# A nanobody against amicyanin, substitution by substitution

The target was amicyanin from Nitrosocosmicus, possibly a single domain of the protein, and the binder was a nanobody (VHH).

Target sequence: MTINRGDKLIWVNKDFGIHTVTENQGLFGSKALRPDQTFEFTFENAGTYDYHCKLHPEMVGKIIVN

Starting nanobody: QVQLVESGGGLVQAGGSLRLACIASGRTDSIDAMAWFRQAPGKEREFVAAIIFSGDSTYYGESVKGRFTISRDNAKNTVYLQMNRLKPEDTAVYFCAAHEDGVIIGLNPKDFDFWGQGTQVTVSS

Predicted starting complex, target first:
Amino acid sequence: MTINRGDKLIWVNKDFGIHTVTENQGLFGSKALRPDQTFEFTFENAGTYDYHCKLHPEMVGKIIVN
Amino acid sequence: QVQLVESGGGLVQAGGSLRLACIASGRTDSIDAMAWFRQAPGKEREFVAAIIFSGDSTYYGESVKGRFTISRDNAKNTVYLQMNRLKPEDTAVYFCAAHEDGVIIGLNPKDFDFWGQGTQVTVSS
Repeated sequence: MTINRGDKLIWVNKDFGIHTVTENQGLFGSKALRPDQTFEFTFENAGTYDYHCKLHPEMVGKIIVN
Repeated sequence: QVQLVESGGGLVQAGGSLRLACIASGRTDSIDAMAWFRQAPGKEREFVAAIIFSGDSTYYGESVKGRFTISRDNAKNTVYLQMNRLKPEDTAVYFCAAHEDGVIIGLNPKDFDFWGQGTQVTVSS
């Protein structure tokens, strides 16, 4: 997913189970998200941010900030 | 297959209030968030407020925080924007937008899949 500096993203846990949004180098991270809980983060700096779920490490994502 | 219809716009004096409504129809079961944007003449479309249907979390643009309230009724097909303490700077066409089912929701116009026709709000001094 590609965004610009200053943009905010909102993650929504739509699953029955618990997930996290955890950036691979620790730049941001959520607490455990129960169903329907959200995590928000505002990206102030350009770069590539890879993230995963701590409970399901195969669940990965990427944010590209221009 | 989703239609959004705004209502409630009009002319109001500074300091006054308006309540906008947006009714969604068609295939609405995939809609997971709705938002209001506004556009003044010669300006880009600006984020005003959003409500995430999961848990009813709300988000506001800085220029309206504390004055505007977004809400959703129990039928889940209608969202409202209560606009209080209106200023001439709030004069714009207000657009309803809807986000189709996803895990990540951005708050820019490009992140919304469906749009209403807009309703004019004019705040006189």

Residues are numbered sequentially along each chain, without an antibody numbering scheme. All structures and binding outcomes here were computed, and none was tested by experiment.

The starting design laid its CDR3 along a target strand. Binder Val103 and Ile105 formed backbone hydrogen bonds with target Val12 and Ile10, while binder Ile104 rested against target Met1, Leu9 and Trp11. Further along, binder Leu107 touched target Ile10, and binder Asn108 hydrogen-bonded to target Asp7. The target's loop residue Lys14 met the backbone of binder Gly102 and formed a salt bridge with Asp32 of CDR1. In CDR2, Ser54 hydrogen-bonded to target Asp36, and Tyr59 lay against target Ile10 and Glu40.

Each candidate was built on the baseline, meaning the best design so far, and compared with it.

## Around target Lys14 and Asp36

The first candidate, F53W+G106F, was predicted to bind worse. Binder Phe53 had made no steady target contact, and Gly106 had only grazed target Lys8 and Leu9. The candidate had no reliable pose. A phenyl ring may have crowded the strand, but the two substitutions could not be judged separately.

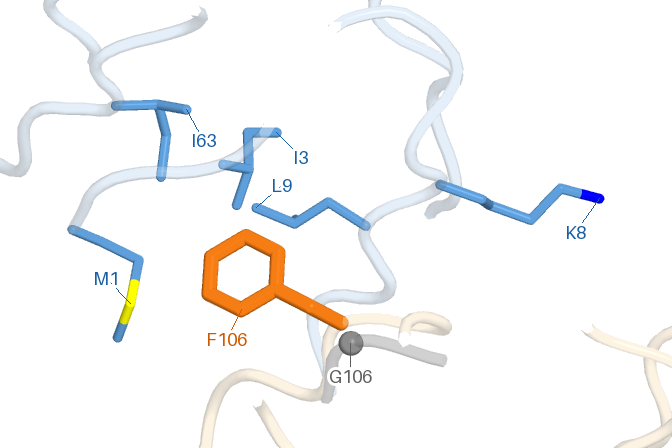
G106F is shown near target Met1, Ile3, Lys8 and Leu9, with the old side chain in gray, the new one in orange and target residues in blue. In every panel, a dashed line is a polar contact in that particular model; the discussion ignores those that don't recur across predictions.

D32W also lowered computed binding. Binder Asp32 had lain against target Lys14 and paired with its charge, whereas the tryptophan variant could not be placed with confidence. Replacing a small acid with a large neutral ring removed the possibility of that salt bridge, a likely reason for the loss.

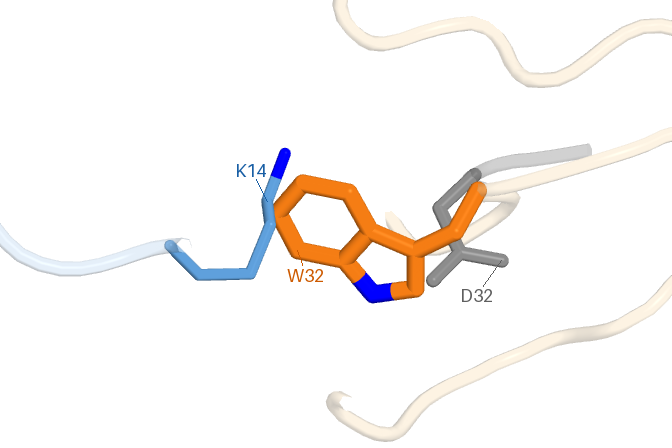
D32W is shown beside target Lys14.

S54N left computed binding about level. Binder Ser54 had hydrogen-bonded to target Asp36, including its backbone. Asparagine gave up the backbone bond, kept the other and reached target Val12, while binder Asp32 lost its close packing with target Lys14. These changes apparently balanced, and serine stayed.

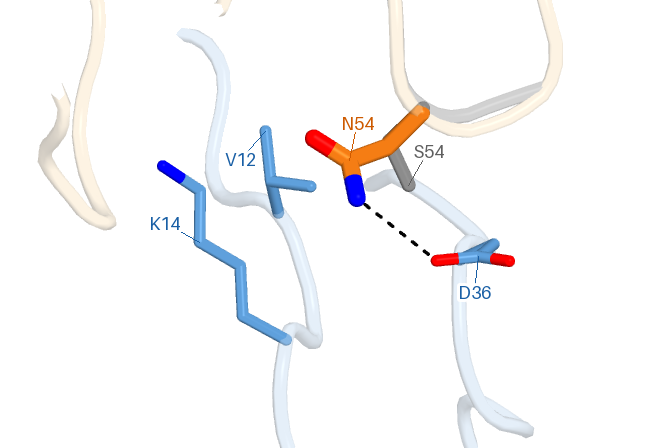
S54N is shown with target Val12, Lys14 and Asp36.

V103L was predicted to be harmless, though no improvement. Leucine preserved the binder's backbone hydrogen bond with target Val12 and added a contact with target Lys14. The position seemed to contribute mainly through its backbone, and valine was retained.

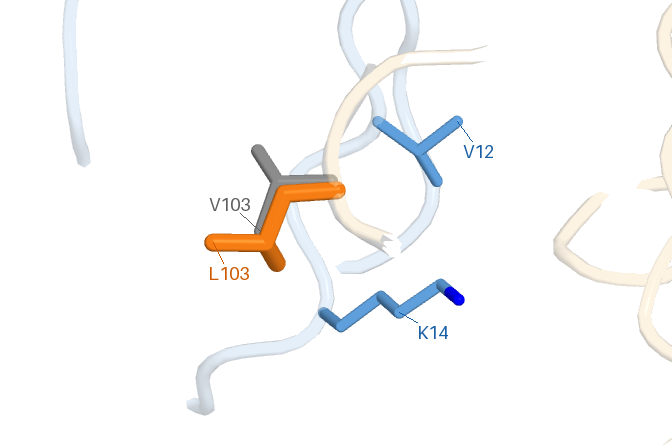
V103L is shown next to target Val12 and Lys14.

With D29F, computed binding hardly moved. Neither aspartate nor phenylalanine at this CDR1 position made lasting contact with the target, so even a drastic change in chemistry had little to act on. It was not carried forward.

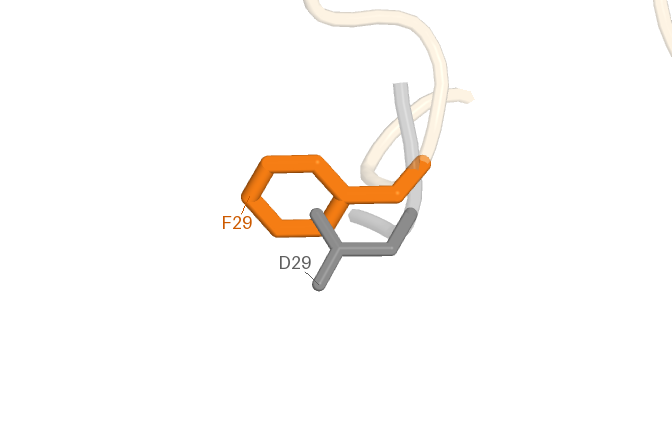
D29F is shown with no target residue near enough to draw.

G102S was predicted to bind better and became the baseline. Binder Ser102 made the same backbone hydrogen bond to target Lys14 as glycine had, so its contacts did not explain the gain. Serine allows fewer backbone conformations and may have steadied CDR3.

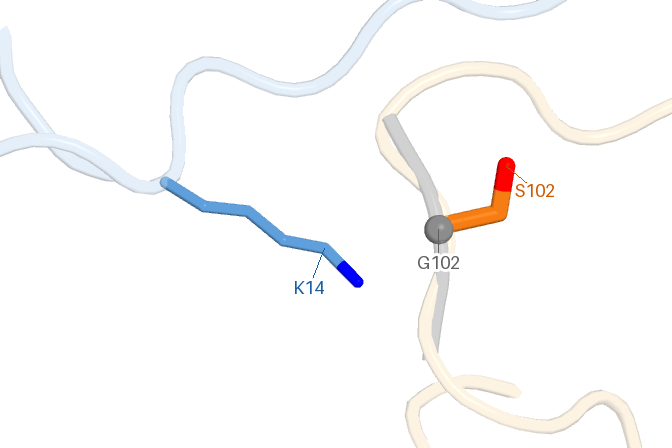
G102S is shown beside target Lys14.

## CDR3 along the target strand

Computed binding fell sharply with I104K. Binder Ile104 had nestled against target Met1, Leu9 and Trp11, and with lysine no dependable pose emerged. Those three side chains form a hydrophobic patch, where burying a charged amine would probably be costly.

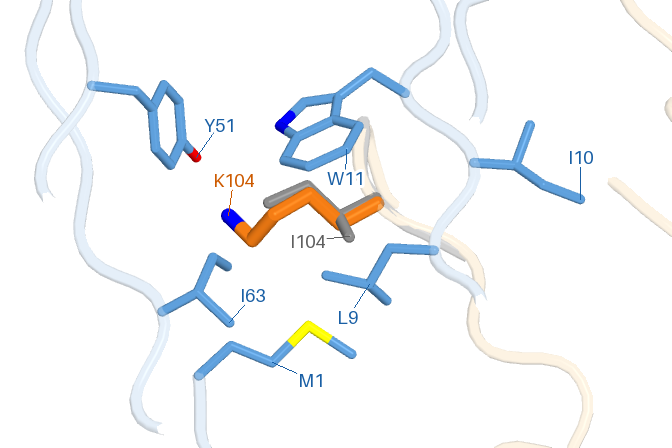
I104K is shown among target Met1, Leu9, Ile10, Trp11 and Tyr51.

D101H+I105M was predicted to be harmful. In the baseline, binder Asp101 formed a salt bridge with target Lys14, and Ile105 paired its backbone with target Ile10. The candidate's placement was uncertain. It had lost both an acid and a β-branched residue of the kind that favors strands, and either could have mattered.

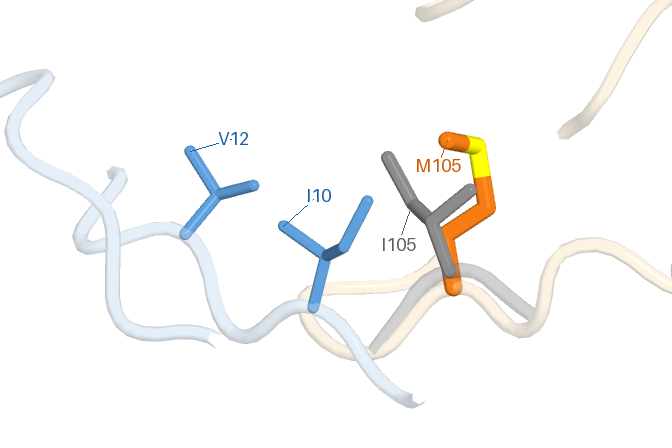
I105M is shown near target Ile10 and Val12.

The candidate D32E+I105K was predicted to bind far worse. Binder Asp32 had supplied a salt bridge to target Lys14 and Ile105 a backbone bond to target Ile10, but the variant gave no trustworthy pose. Glutamate kept the charge with a longer reach, while lysine brought a charge near hydrophobic target Ile10 and Val12. The lysine seemed the likelier problem, although it was not tested alone.

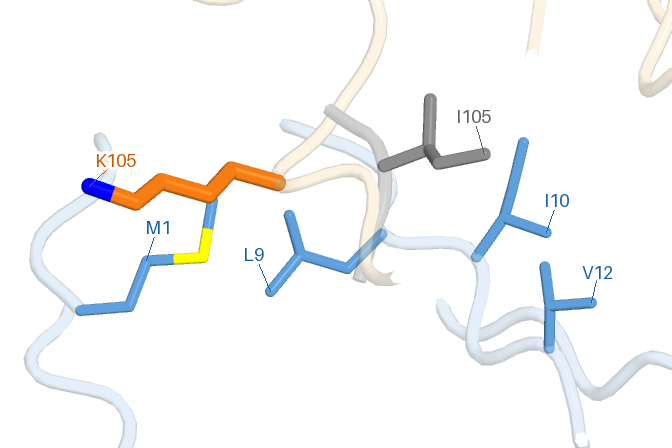
I105K, laid onto the baseline's pose, is shown with target Met1, Leu9, Ile10 and Val12.

## CDR2 and its neighbors across the interface

S54P sent computed binding down. Proline still touched target Asp36 but made neither of the hydrogen bonds of binder Ser54. It has no hydroxyl or backbone NH to donate. Since asparagine had kept one bond and been tolerated, this position appeared to need a hydrogen-bond donor.

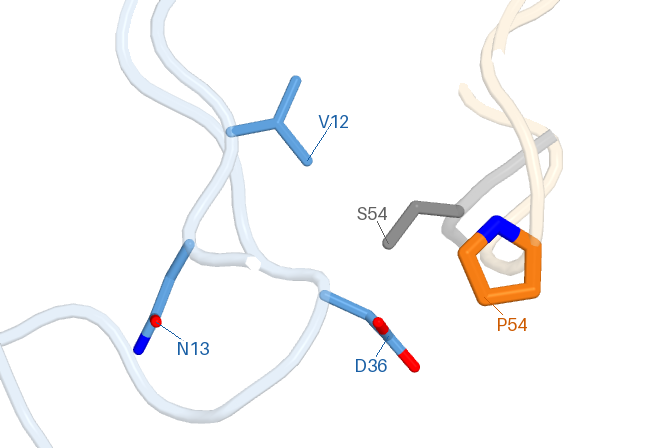
S54P is shown with target Val12, Asn13 and Asp36.

G55R+S57N was predicted to bind about as well as the baseline and was not kept. Binder Gly55 had only brushed target Asp36, whereas arginine leaned against it and hydrogen-bonded to the backbone of target Pro35. Binder Asn57, like the serine before it, scarcely reached target Thr38. Elsewhere, binder Tyr59 gained contact with target Lys8, and Ser54 lost a hydrogen bond to target Asp36, which perhaps offset the additions.

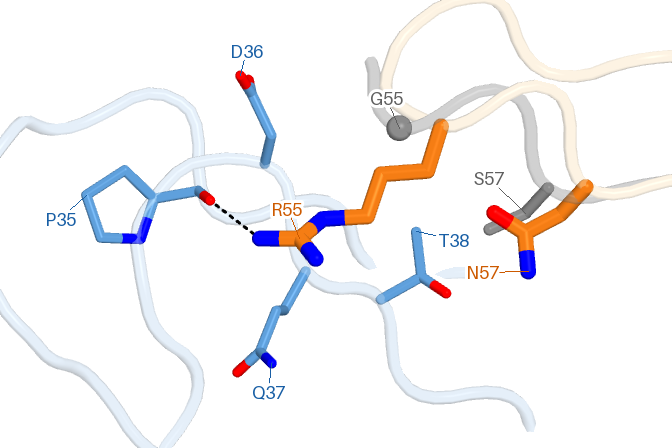
G55R+S57N is shown alongside target Pro35, Asp36, Gln37 and Thr38.

Y59N+D101T raised computed binding, and both substitutions entered the baseline. Binder Tyr59 had covered target Ile10 and Glu40 and hydrogen-bonded to Thr38; the smaller asparagine bonded to target Lys8 instead. Binder Thr101 rested against target Lys14 in place of aspartate's salt bridge, and Ser102 lost its backbone bond to that lysine.

Meanwhile, binder Ile52 gained contact with target Ile10, and binder Leu107 with target Lys8. Removing the ring may have let these hydrophobic residues settle closer, but neither substitution could be credited alone. The salt bridge from position 101 was evidently dispensable in this combination.

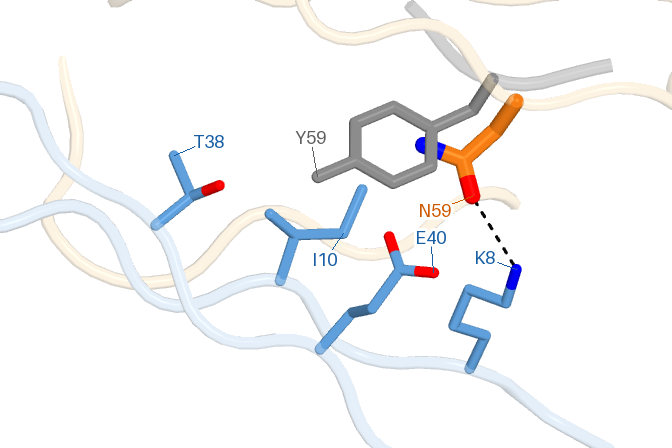
Y59N is shown with target Lys8, Ile10, Thr38 and Glu40.

G55L+I104G was predicted to be very harmful, and no convincing pose was found. Binder Gly55 had made only glancing contact with target Asp36, while Ile104 had filled the patch of target Met1, Leu9 and Trp11. Glycine would leave that patch uncovered. This fitted the I104K result, although a contribution from Leu55 could not be excluded.

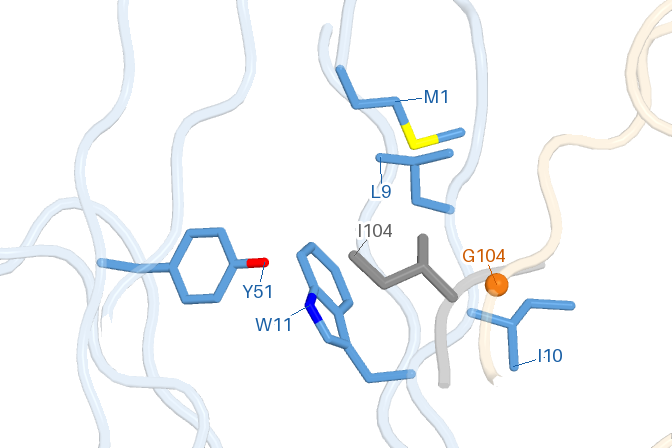
I104G, laid onto the baseline's pose, is shown with target Met1, Leu9, Ile10, Trp11 and Tyr51.

G55N was predicted to be helpful and was carried forward. Where glycine had hardly met target Asp36, binder Asn55 hydrogen-bonded to target Thr38. Binder Ser54 also recovered its bond to the backbone of target Asp36, which had lapsed in the baseline. A short amide seemed well suited to this polar edge, and asparagine readily adopts turn conformations otherwise favored by glycine.

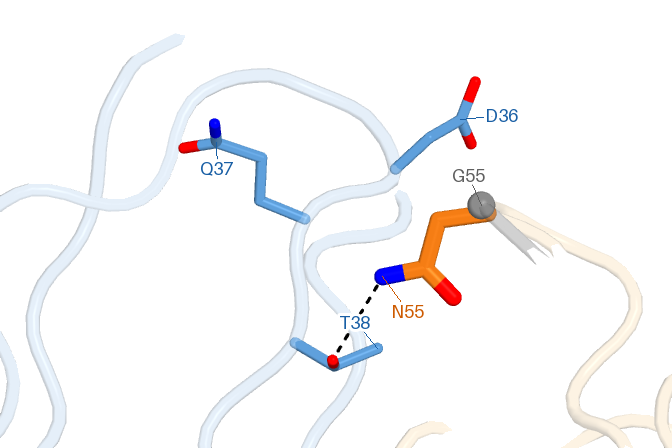
G55N is shown beside target Asp36, Gln37 and Thr38.

## CDR3 between target Lys14 and Asp7

Computed binding went down with S102E. Both serine and glutamate at binder position 102 made only marginal contact with target Lys14, so the new acid gained no salt bridge. Binder Val103 also lost the contact it had by then acquired with that lysine. The longer, charged side chain may have disturbed the loop without finding a partner.

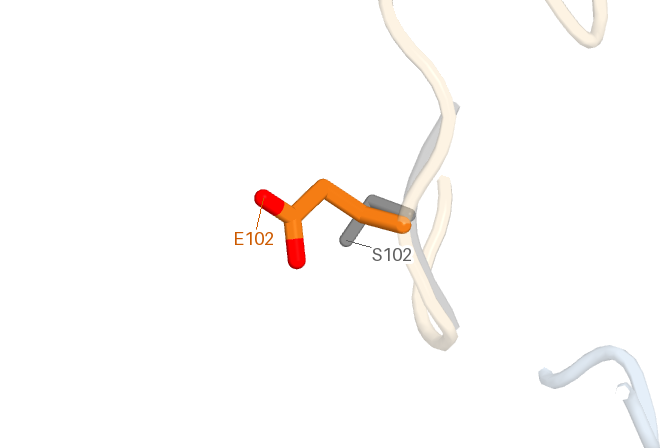
S102E is shown with no target residue close enough to draw.

V103F made little difference to computed binding and was set aside. Binder Phe103 kept the backbone hydrogen bond to target Val12 but lacked valine's contact with target Lys14. As with leucine, the result suggested that backbone pairing mattered more here than the size of the hydrophobic side chain.

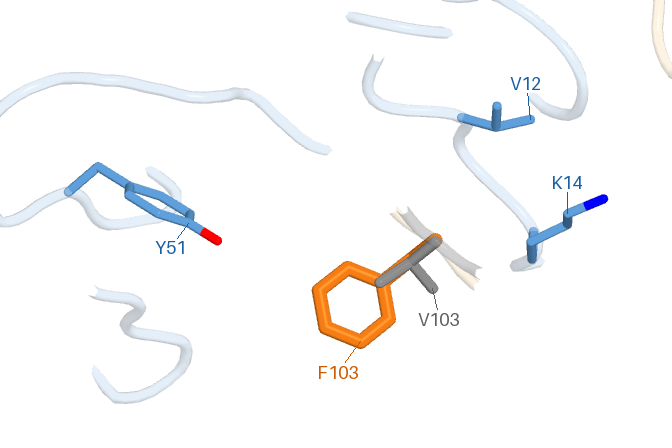
V103F is shown with target Val12, Lys14 and Tyr51.

The G106N candidate was predicted to bind better and became the baseline. Glycine had only skimmed target Lys8 and Leu9, but binder Asn106 hydrogen-bonded to target Asp7 and fitted against Asp7 and Leu9. Binder Leu107 gained a backbone hydrogen bond with target Lys8, and Asn108 made closer contact with target Asp7, while Val103 lost touch with target Lys14. The amide probably anchored this end of CDR3 and so extended the strand pairing, offering a polar bond that the earlier phenylalanine side chain could not.

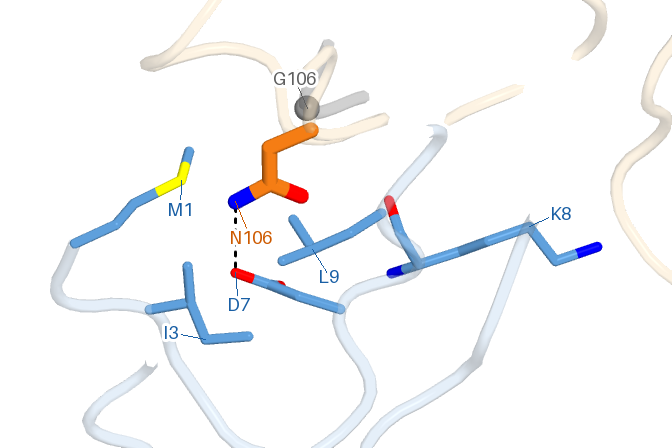
G106N is shown among target Met1, Ile3, Asp7, Lys8 and Leu9.

L107I brought a large drop in computed binding. Binder Leu107 had paired its backbone with target Lys8 and laid its side chain against Lys8 and Ile10; the isoleucine variant had no reliable pose. The two residues are isomers, so shape was the likely cause. Branching nearer the backbone may have spoiled both the fit and the hydrogen bond.

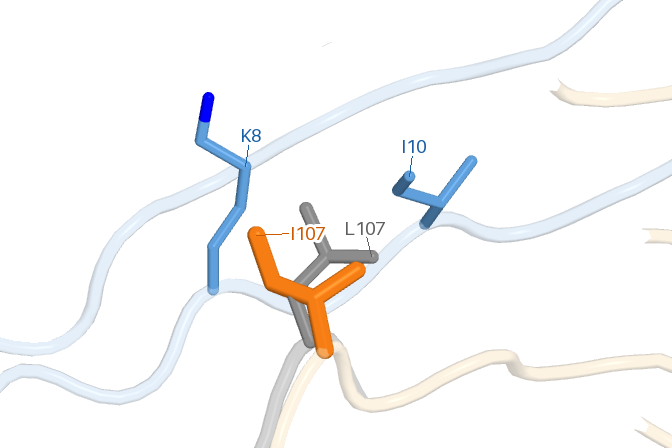
L107I is shown next to target Lys8 and Ile10.

N106P was predicted to bind much worse. Binder Asn106 had engaged target Asp7 and Leu9, and with proline the complex could not be modelled confidently. Proline cannot donate a hydrogen bond to Asp7, and its ring may have bent the backbone out of strand pairing. That would explain why it fared poorly where glycine, which also lacks a polar side chain, had been workable.

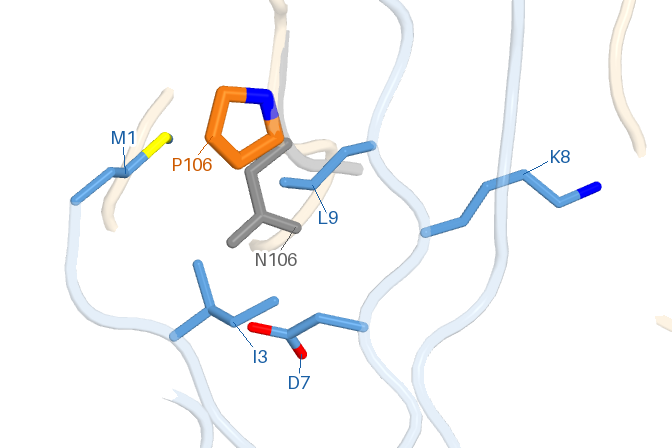
N106P, laid onto the baseline's pose, is shown with target Met1, Ile3, Asp7, Lys8 and Leu9.

## The resulting complex

The best design overall carried G55N+Y59N+D101T+G102S+G106N. It was predicted to bind far better than the starting nanobody, and its interface was modelled with confidence. In this complex, binder Asn59 hydrogen-bonded to target Glu40 as well as Lys8.

Final nanobody: QVQLVESGGGLVQAGGSLRLACIASGRTDSIDAMAWFRQAPGKEREFVAAIIFSNDSTNYGESVKGRFTISRDNAKNTVYLQMNRLKPEDTAVYFCAAHETSVIINLNPKDFDFWGQGTQVTVSS

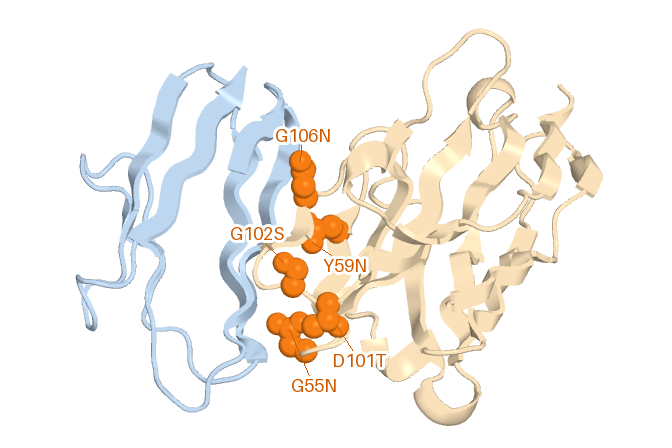
The whole final complex is shown with the target in pale blue, the binder in pale orange and the side chains that differ from the start as orange spheres.

## What this target wants from a binder

The predictions favored a CDR3 running along the target strand, with the backbones of binder residues 103, 105 and 107 bonded to target Val12, Ile10 and Lys8. They favored hydrophobic Ile104 on the patch of target Met1, Leu9 and Trp11, and specifically leucine at 107 against target Lys8 and Ile10. Isoleucine remained the preferred residue at 105, though its replacements were tested only in pairs. Position 103 accepted valine, leucine or phenylalanine.

Around this core, the predictions favored short polar side chains: binder Asn106 and Asn108 at target Asp7, Ser54 at target Asp36, Asn55 at target Thr38, and serine at binder position 102. Binder Asp32 supplied the salt bridge to target Lys14. Asn59 and Thr101 were favored as a pair, with binder Ile52 lying against target Ile10.

The substitutions to avoid, by these predictions, were lysine at binder position 104, isoleucine at 107, proline at 54 or 106, tryptophan at 32 and glutamate at 102. Glycine at 104, lysine or methionine at 105 and phenylalanine at 106 were suspect on the evidence of paired substitutions only.